Mutating a nanobody against an Acetobacter monooxygenase family protein

The target is an antibiotic biosynthesis monooxygenase family protein from Acetobacter sp., possibly a single domain of it: MFVVMNRFKVIPDREQAFRSRWLDREITLKGVPGFMSIRFMKEDSHADHVPYASETQWVSRTAYENWRVSDAFRSAHKDVGTGEPLTLEKRETRFYDILKTVE

The starting design is a 116-residue nanobody: QVQLQESGGGLVQAGGSLRLSCAASGNVSSIDEMGWYRQAPGKEREFVAGIDDNGTYYADSVKGRFTISRDNAKNTVYLQMNSLKPEDTAVYYCAAINDNTYKYYWGQGTQVTVSS

This is the structural model for those sequences.
């Protein structure tokens, strides 16, 4: 199993706009081959930004890569922004292979 | 806030090669992905290739023939198109996603024509 983590430094007075875009993302992920789950999270306390993260779990790296080139991804991300910044800088992305799960 | 300037299009015979360039200017530090889309007459614009900090991405129809690369010092991406076929004939558009605004920016397009 394969995990993609994104971290975002959200501008404090843009939280509502940032959260609203995740409703659209949830819609585009349902039914994507190999998609398992997504968690959209707010991190505990920071001083100069509102820290958010997303954790997306895939059956494999290949499933994630297939989604990145798919019509589902490319159509959903086509020119939907207003031009106003939502984050202080671009997101940080990290990739993980799951080595062990304890339930 | 991001301007894209494309170059390198033209007429080429089937089996030939072309190299497209796209230079980005303006607020380039927040660009996440740059890439290429194409639109053939009577068809919808389709994804061709993309590049970000995490890797390169290719549509199935161009894998093994096209290579995307970038020069970060020049804020420029390139599309090396080899083994061109008549079905590659299209207007090729450079695109950039600004991660801070979640907006796509588009170039004006450059015509690629592959004659048989």
């Amino acid at each position: 199993m394969f995990v993609v983590m994104n971290r975002f430094k959200v501008i404090p007075d843009r939280e509502q706009a940032f959260r609203s875009r995740w409703l659209d993302r949830e819609i585009t992920l349902k039914g994507v081959p190999g998609f398992m789950s997504i968690r959209f999270m707010k991190e505990d306390s920071h001083a100069d930004h509102v820290p958010y993260a997303s954790e997306t779990q895939w059956v494999s790296r290949t499933a994630y890569e297939n989604w990145r080139v798919s019509d589902a991804f490319r159509s959903a991300h086509k020119d939907v922004g207003t031009g106003e910044p939502l984050t202080l800088e671009k997101r940080e992305t990290r990739f993980y292979d799951i080595l062990k799960t304890v339930e | 806030q991001v301007q894209l300037q494309e170059s390198g299009g033209g007429l080429v015979q089937a089996g030939g090669s072309l190299r497209l360039s796209c230079a980005a200017s303006g607020n380039v530090s927040s660009i996440d992905e740059m890439g290429w889309y194409r639109q053939a007459p009577g068809k919808e614009r389709e994804f061709v290739a993309g590049i970000d900090d995490n890797g390169t991405y290719y549509a199935d129809s161009v894998k093994g023939r096209f290579t995307i690369s970038r020069d970060n010092a020049k804020n420029t991406v390139y599309l090396q198109m080899n083994s061109l076929k008549p079905e590659d004939t299209a207007v090729y558009y450079c695109a950039a996603i600004n991660d801070n605004t979640y907006k796509y920016y588009w170039g004006q397009g450059t015509q690629v024509t592959v004659s048989s």

Every structure and binding effect described here is inferred by computation, and none is measured. Numbering runs sequentially along each chain, without an antibody scheme.

The starting binder meets basic target residues with acids. Its Asp32 and Asp99 form salt bridges with Arg91, Glu33 with Arg68 and Arg74, Asp52 with Arg68, and Asp53 with Lys90. Binder Phe47 and Tyr57 rest on helical parts of the target, Asn54 lies on a strand, and CDR3 follows a long target loop. Each design is made from, and compared with, the best so far, called the parent.

With asparagine in place of Tyr57 and valine in place of Asn100, predicted affinity is about unchanged. In the parent, CDR2 Tyr57 packs and hydrogen-bonds with target Arg68, while CDR3 Asn100 lies against Pro85 and Thr87 and bonds to the Thr87 backbone. The mutant docks differently, with Asn57 on target Arg61 and Val100 grazing Val80 and Lys90, so the tie says little about the original contacts. The parent stays.

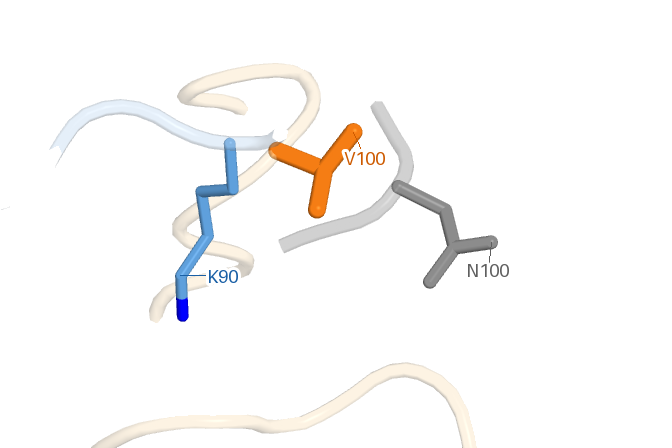
Valine in place of Asn100 near target Lys90, with the old binder laid onto the new pose; the old side chain is gray, the new one orange and the target blue. In every panel, a dashed line is a polar contact in that particular model; the text counts only contacts that most of the models share.

Asparagine in place of Asp32 and methionine in place of Asp99 are predicted to destabilize the complex. These aspartates, in CDR1 and CDR3, both pair with target Arg91, and without them no reliable pose emerges. Removing both charges near that arginine may be too costly, although their effects cannot be separated here.

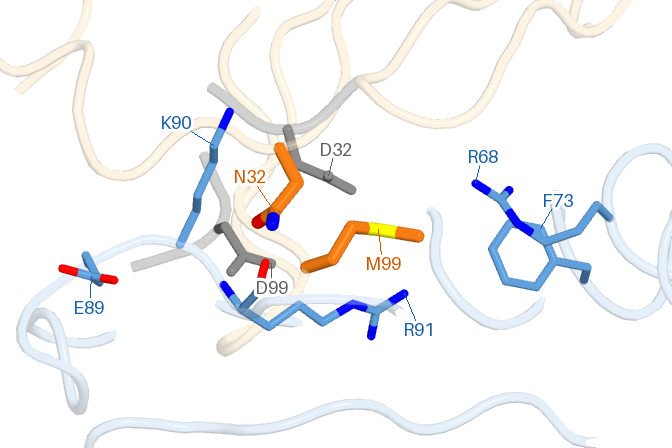
Methionine in place of Asp99 and asparagine in place of Asp32, with target Arg68, Phe73, Lys90 and Arg91.

A design with arginine in place of Ser30, valine in place of Asn54, threonine in place of Tyr57 and glycine in place of Asp99 is a far poorer predicted binder. Ser30 in CDR1 has no lasting contact, but Asn54 lies on target Thr93 and Phe95, Tyr57 on Arg68 and Asp99 on Arg91. The mutant cannot be placed with confidence, perhaps because several contact sites change at once.

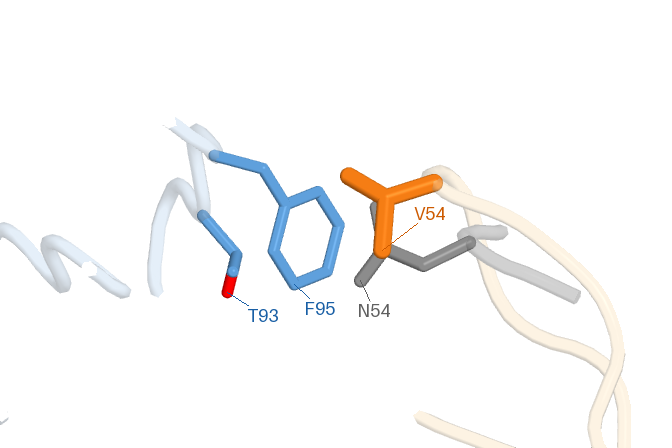
Valine in place of Asn54, beside target Thr93 and Phe95.

Predicted affinity falls with threonine alone in place of Asn54. The asparagine in CDR2 sits against target strand residues Thr93 and Phe95, whereas the mutant's placement is uncertain. Threonine, like valine, branches close to the backbone, a shape that may suit this site poorly.

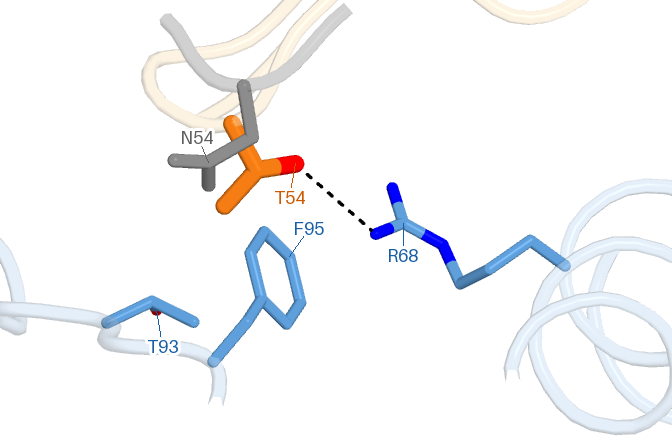
Threonine in place of Asn54, with target Arg68, Thr93 and Phe95.

Proline in place of Ser29, valine in place of Tyr57 and phenylalanine in place of both Asp99 and Lys103 give a design that is inferior by the score. The pose shifts. Pro29 makes a backbone hydrogen bond with target Lys90, which serine only brushed, and Phe103 settles on Arg21, Gly83 and Glu84, where lysine skimmed the loop. Phe99 meets target Phe73, His77 and Arg91 but cannot form the salt bridge, and Val57 trades Arg68 for Val69. The gains, including a salt bridge from binder Glu44 to target Lys78, apparently do not repay the losses.

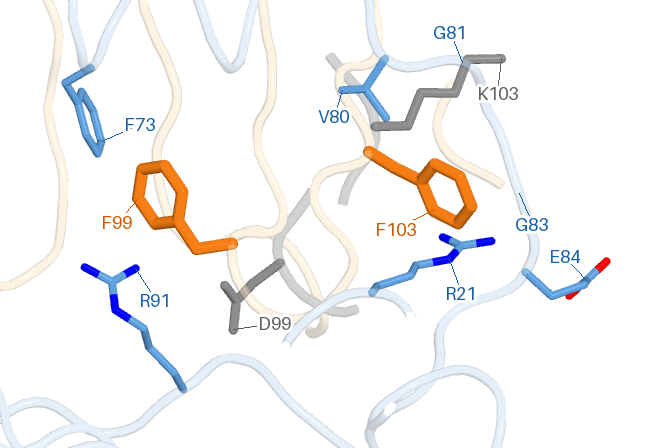
Phenylalanine in place of Lys103 and Asp99, among target residues including Arg21, Phe73, Glu84 and Arg91.

With valine in place of Asp52 and glutamate in place of Tyr57, the nanobody is predicted to bind far more weakly. Both original CDR2 residues hold target Arg68, by a salt bridge and by packing with a hydrogen bond, respectively. No dependable pose remains, possibly because both holds on this helix are disturbed together.

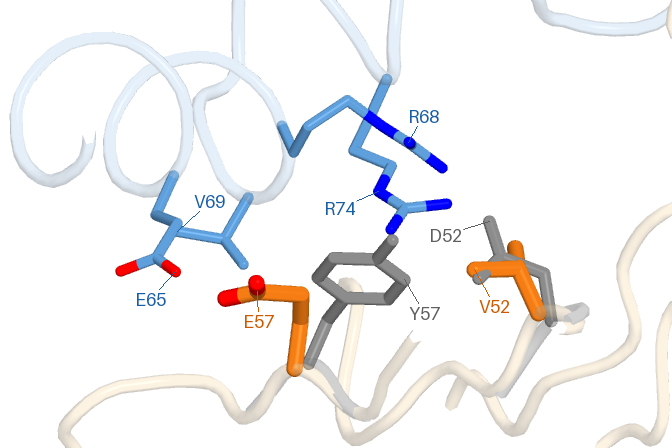
Glutamate in place of Tyr57 and valine in place of Asp52, laid onto the parent's pose near target Glu65, Arg68, Val69 and Arg74.

Arginine in place of Asn100 and glycine in place of Tyr102 make predicted affinity fall sharply. In the parent, Asn100 bonds to the target loop at Thr87 and Tyr102 leans on Arg21; the mutant has no convincing pose. Arginine may fit the loop badly, while glycine removes a ring and could loosen CDR3.

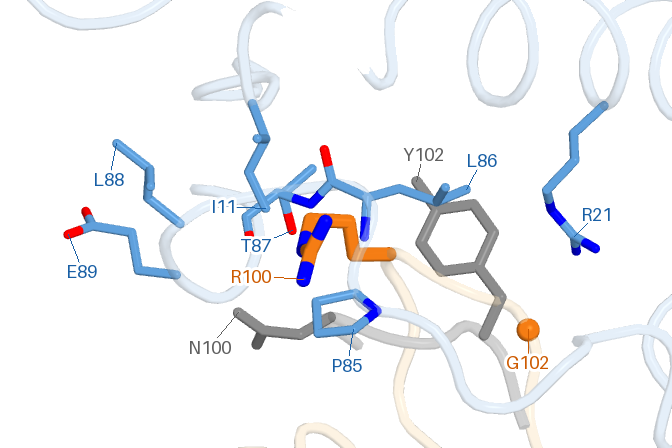
Arginine in place of Asn100 and glycine in place of Tyr102, laid onto the parent's pose by target Arg21 and Pro85 through Glu89.

Histidine in place of both Asp53 and Tyr57 leaves the design about level by the score. It adopts another pose, in which position 53 loses its salt bridge to target Lys90 and finds no steady partner. His57 packs and hydrogen-bonds with target Arg61, as tyrosine did with Arg68. The starting design remains the parent.

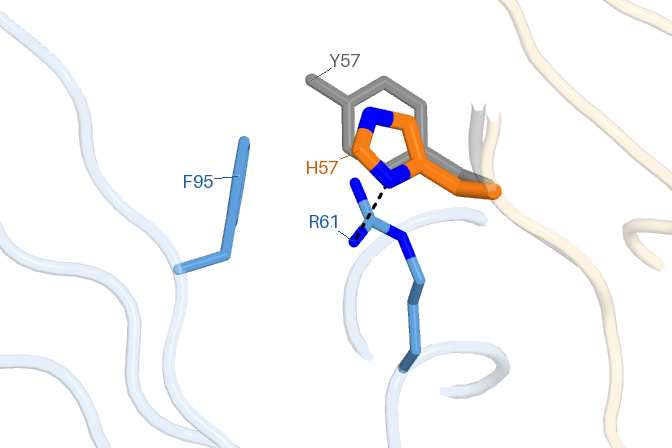
Histidine in place of Tyr57 near target Arg61 and Phe95, with the old binder laid onto the new pose.

Leucine in place of Asp32 is predicted to stabilize the complex. The salt bridge to target Arg91 gives way to packing against the same residue. Arginine offers a hydrocarbon stem as well as a charge, and with binder Asp99 available to pair with the charge, a nonpolar neighbor may be more useful than a second acid. This design becomes the parent.

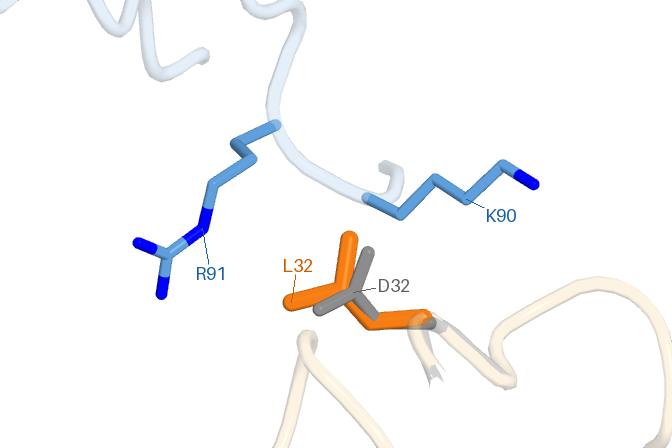
Leucine in place of Asp32, beside target Lys90 and Arg91.

With leucine in place of Asp52 and glutamine in place of Tyr58, predicted affinity rises. Leu52 only brushes target Arg68, where aspartate made a salt bridge, and position 58 grazes Val69 before and after. Elsewhere, binder Tyr57 loses its hydrogen bond to Arg68 but gains packing on Glu65 and Val69, and Tyr102 adds a backbone hydrogen bond with target Gly81. The benefit may come from this resettling, though neither mutation can be credited alone. Both are carried forward.

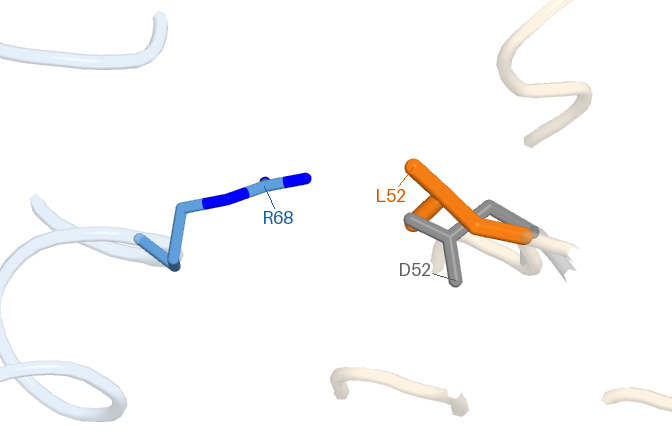
Leucine in place of Asp52, near target Arg68.

Tryptophan in place of Tyr57, arginine in place of Asn100, glycine in place of Tyr102 and glutamate in place of Tyr104 yield a far poorer predicted binder. In this parent, Tyr57 covers target Glu65, Arg68 and Val69, and Asn100 hydrogen-bonds with Leu86, Thr87 and Lys90. Tyr102 rests on target Arg21 and Leu86, and Tyr104 on His77 through Asp79. The mutant has no trustworthy pose. The recurring Arg100 and Gly102 pair is a plausible cause.

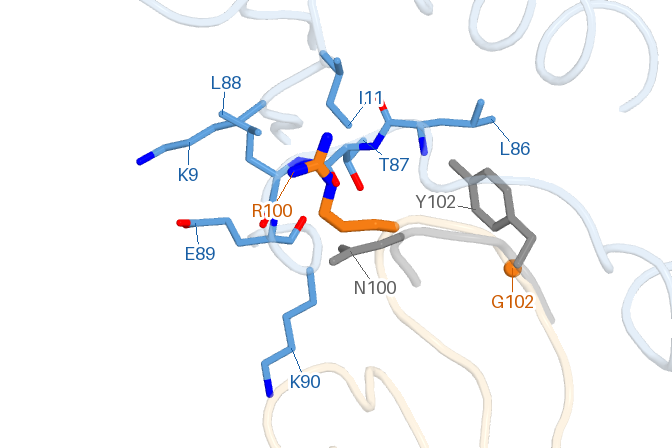
Arginine in place of Asn100 and glycine in place of Tyr102, laid onto the parent's pose near target Lys9, Ile11 and Leu86 through Lys90.

Aspartate in place of Leu52 and glutamate in place of Tyr104 are predicted to destabilize the complex greatly. Leu52 has only a glancing contact with target Arg68, while Tyr104 lies along His77, Lys78 and Asp79 and bonds to the His77 backbone. With no reliable pose for the mutant, the contacts cannot show whether one acid or the combination is responsible.

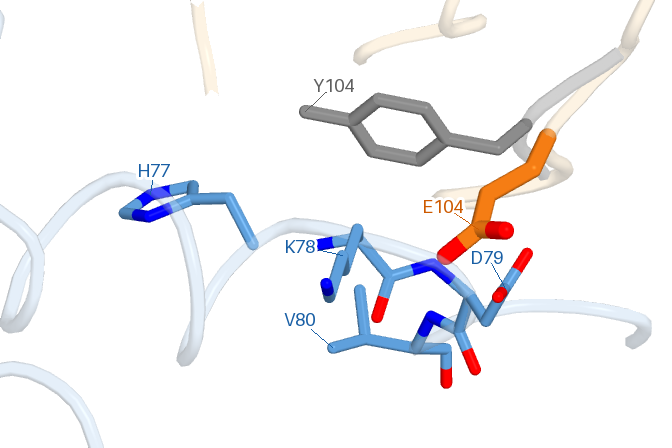
Glutamate in place of Tyr104, laid onto the parent's pose beside target His77 through Val80.

Arginine in place of Gln58 leaves predicted affinity about the same. Either side chain scarcely reaches target Val69, consistent with a peripheral position. Binder Tyr102 gains a hydrogen bond to target Arg91 but leaves Leu86, and Tyr104 loses its His77 hydrogen bond and Asp79 packing. The parent is kept.

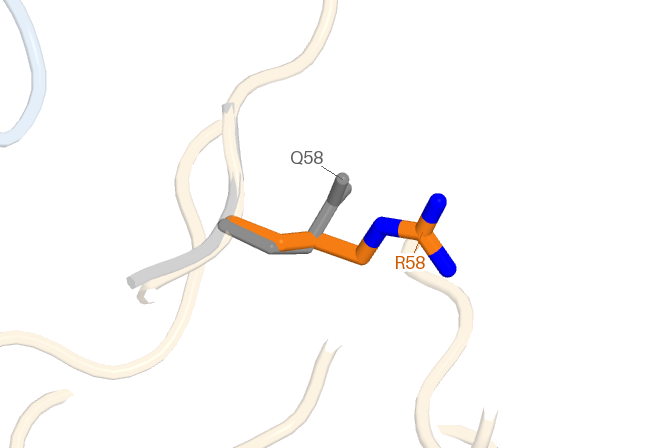
Arginine in place of Gln58, with no target residue close enough to draw.

With tyrosine in place of Asn54, arginine in place of Gln58, glutamine in place of Asn100 and glutamate in place of Tyr104, the nanobody is predicted to bind more tightly. Tyr54 covers target Thr93 and Phe95, where the parent's asparagine reaches only Phe95. Arg58 still just grazes Val69. Gln100 keeps the backbone pairing with target Leu86 and the packing on Glu89, loses the bond to Lys90, adds packing on Pro85 and Leu88, and bonds to the backbone of Thr87 and Leu88. Glu104 exchanges tyrosine's contacts for a hydrogen bond to the target Lys78 backbone and packing on Val80.

A broader ring on the strand and a longer amide along the loop are plausible gains, but neither is isolated. Glu104 is evidently tolerated in this combination. All four mutations pass into the new parent.

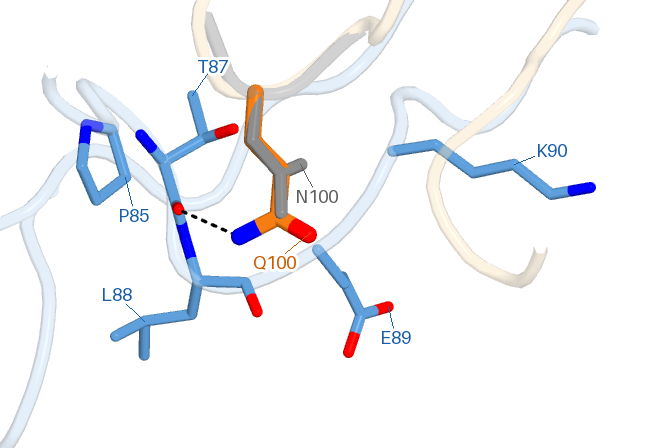
Glutamine in place of Asn100, with target Pro85 and Thr87 through Lys90.

Phenylalanine in place of Gln100 is far inferior by the score. Glutamine fits along target Pro85 through Glu89 and hydrogen-bonds to the loop's backbone, whereas the mutant cannot be docked with confidence. A rigid ring with no polar group probably suits this exposed backbone poorly.

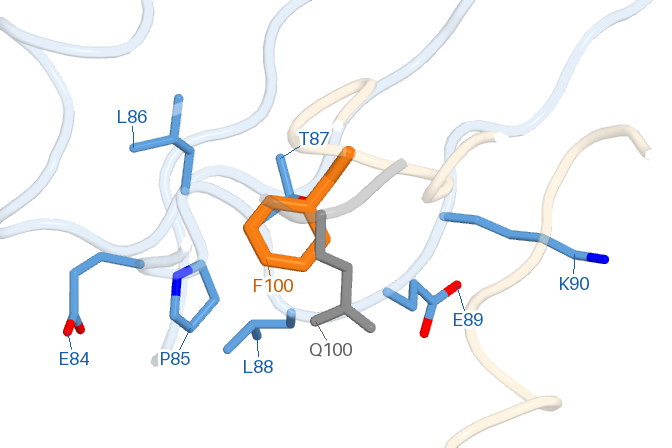
Phenylalanine in place of Gln100, laid onto the parent's pose along target Glu84 through Lys90.

With aspartate in place of both Leu52 and Tyr54, arginine in place of Gln100 and glycine in place of Tyr102, predicted affinity falls steeply. Besides altering the light contact with target Arg68, this removes the ring on Thr93 and Phe95, the amide along the loop and the ring on Arg21 and Leu86. No credible pose results, and any of these changes could contribute.

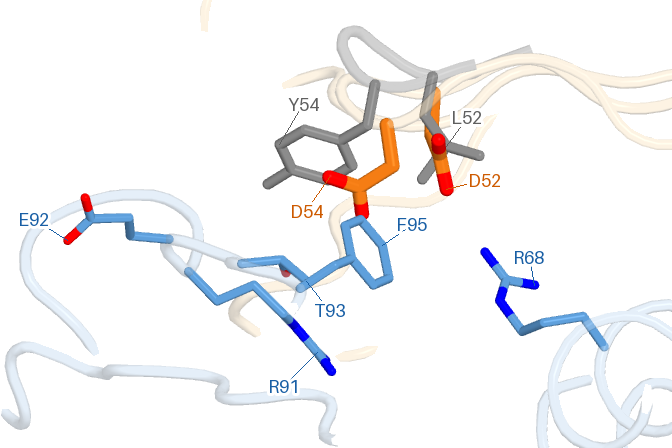
Aspartate in place of Tyr54 and Leu52, laid onto the parent's pose near target Arg68, Arg91, Thr93 and Phe95.

The best design overall carries Leu32, Leu52, Tyr54, Arg58, Gln100 and Glu104. It is a far better predicted binder than the start, with moderate confidence in its modelled interface. Its sequence is: QVQLQESGGGLVQAGGSLRLSCAASGNVSSILEMGWYRQAPGKEREFVAGILDYGTYRADSVKGRFTISRDNAKNTVYLQMNSLKPEDTAVYYCAAINDQTYKEYWGQGTQVTVSS

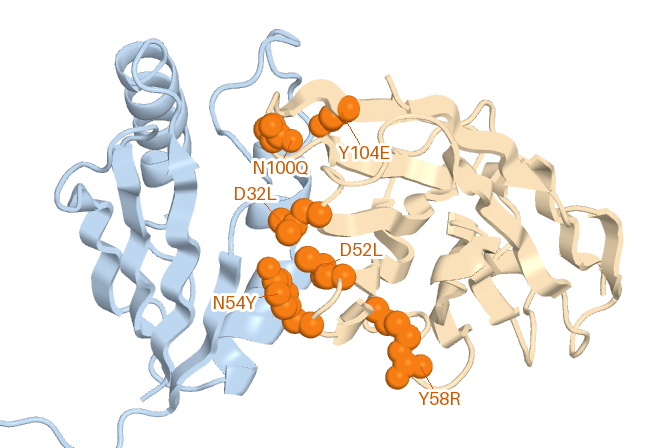
The whole final complex, with the target pale blue, the binder pale orange and side chains that differ from the start as orange spheres.

The predictions favor a binder whose CDR3 follows the target loop. Position 100 does best with an amide that can hydrogen-bond to backbone, glutamine in the best design, beside Thr101 on target Gly83 through Pro85 and Tyr102 on Arg21 and Leu86. At target Arg91 they favor an acid at binder position 99 with leucine at 32, and over Thr93 and Phe95, tyrosine at 54. On the helical surface, the best design keeps aromatic Tyr37, Phe47 and Tyr57, with leucine nearby at 52. It also retains salt bridges from Glu33 to target Arg68 and Arg74 and from Asp53 to Lys90, though neither acid is tested alone. Binder position 58 appears permissive, and 104 accepts tyrosine or, in some contexts, glutamate.

The clearest changes to avoid in the binder are phenylalanine at 100 and threonine at 54. The predictions also disfavor Arg100 with Gly102, Val52 with Glu57, Asp52 with Glu104, and the removal of both acids that face target Arg91.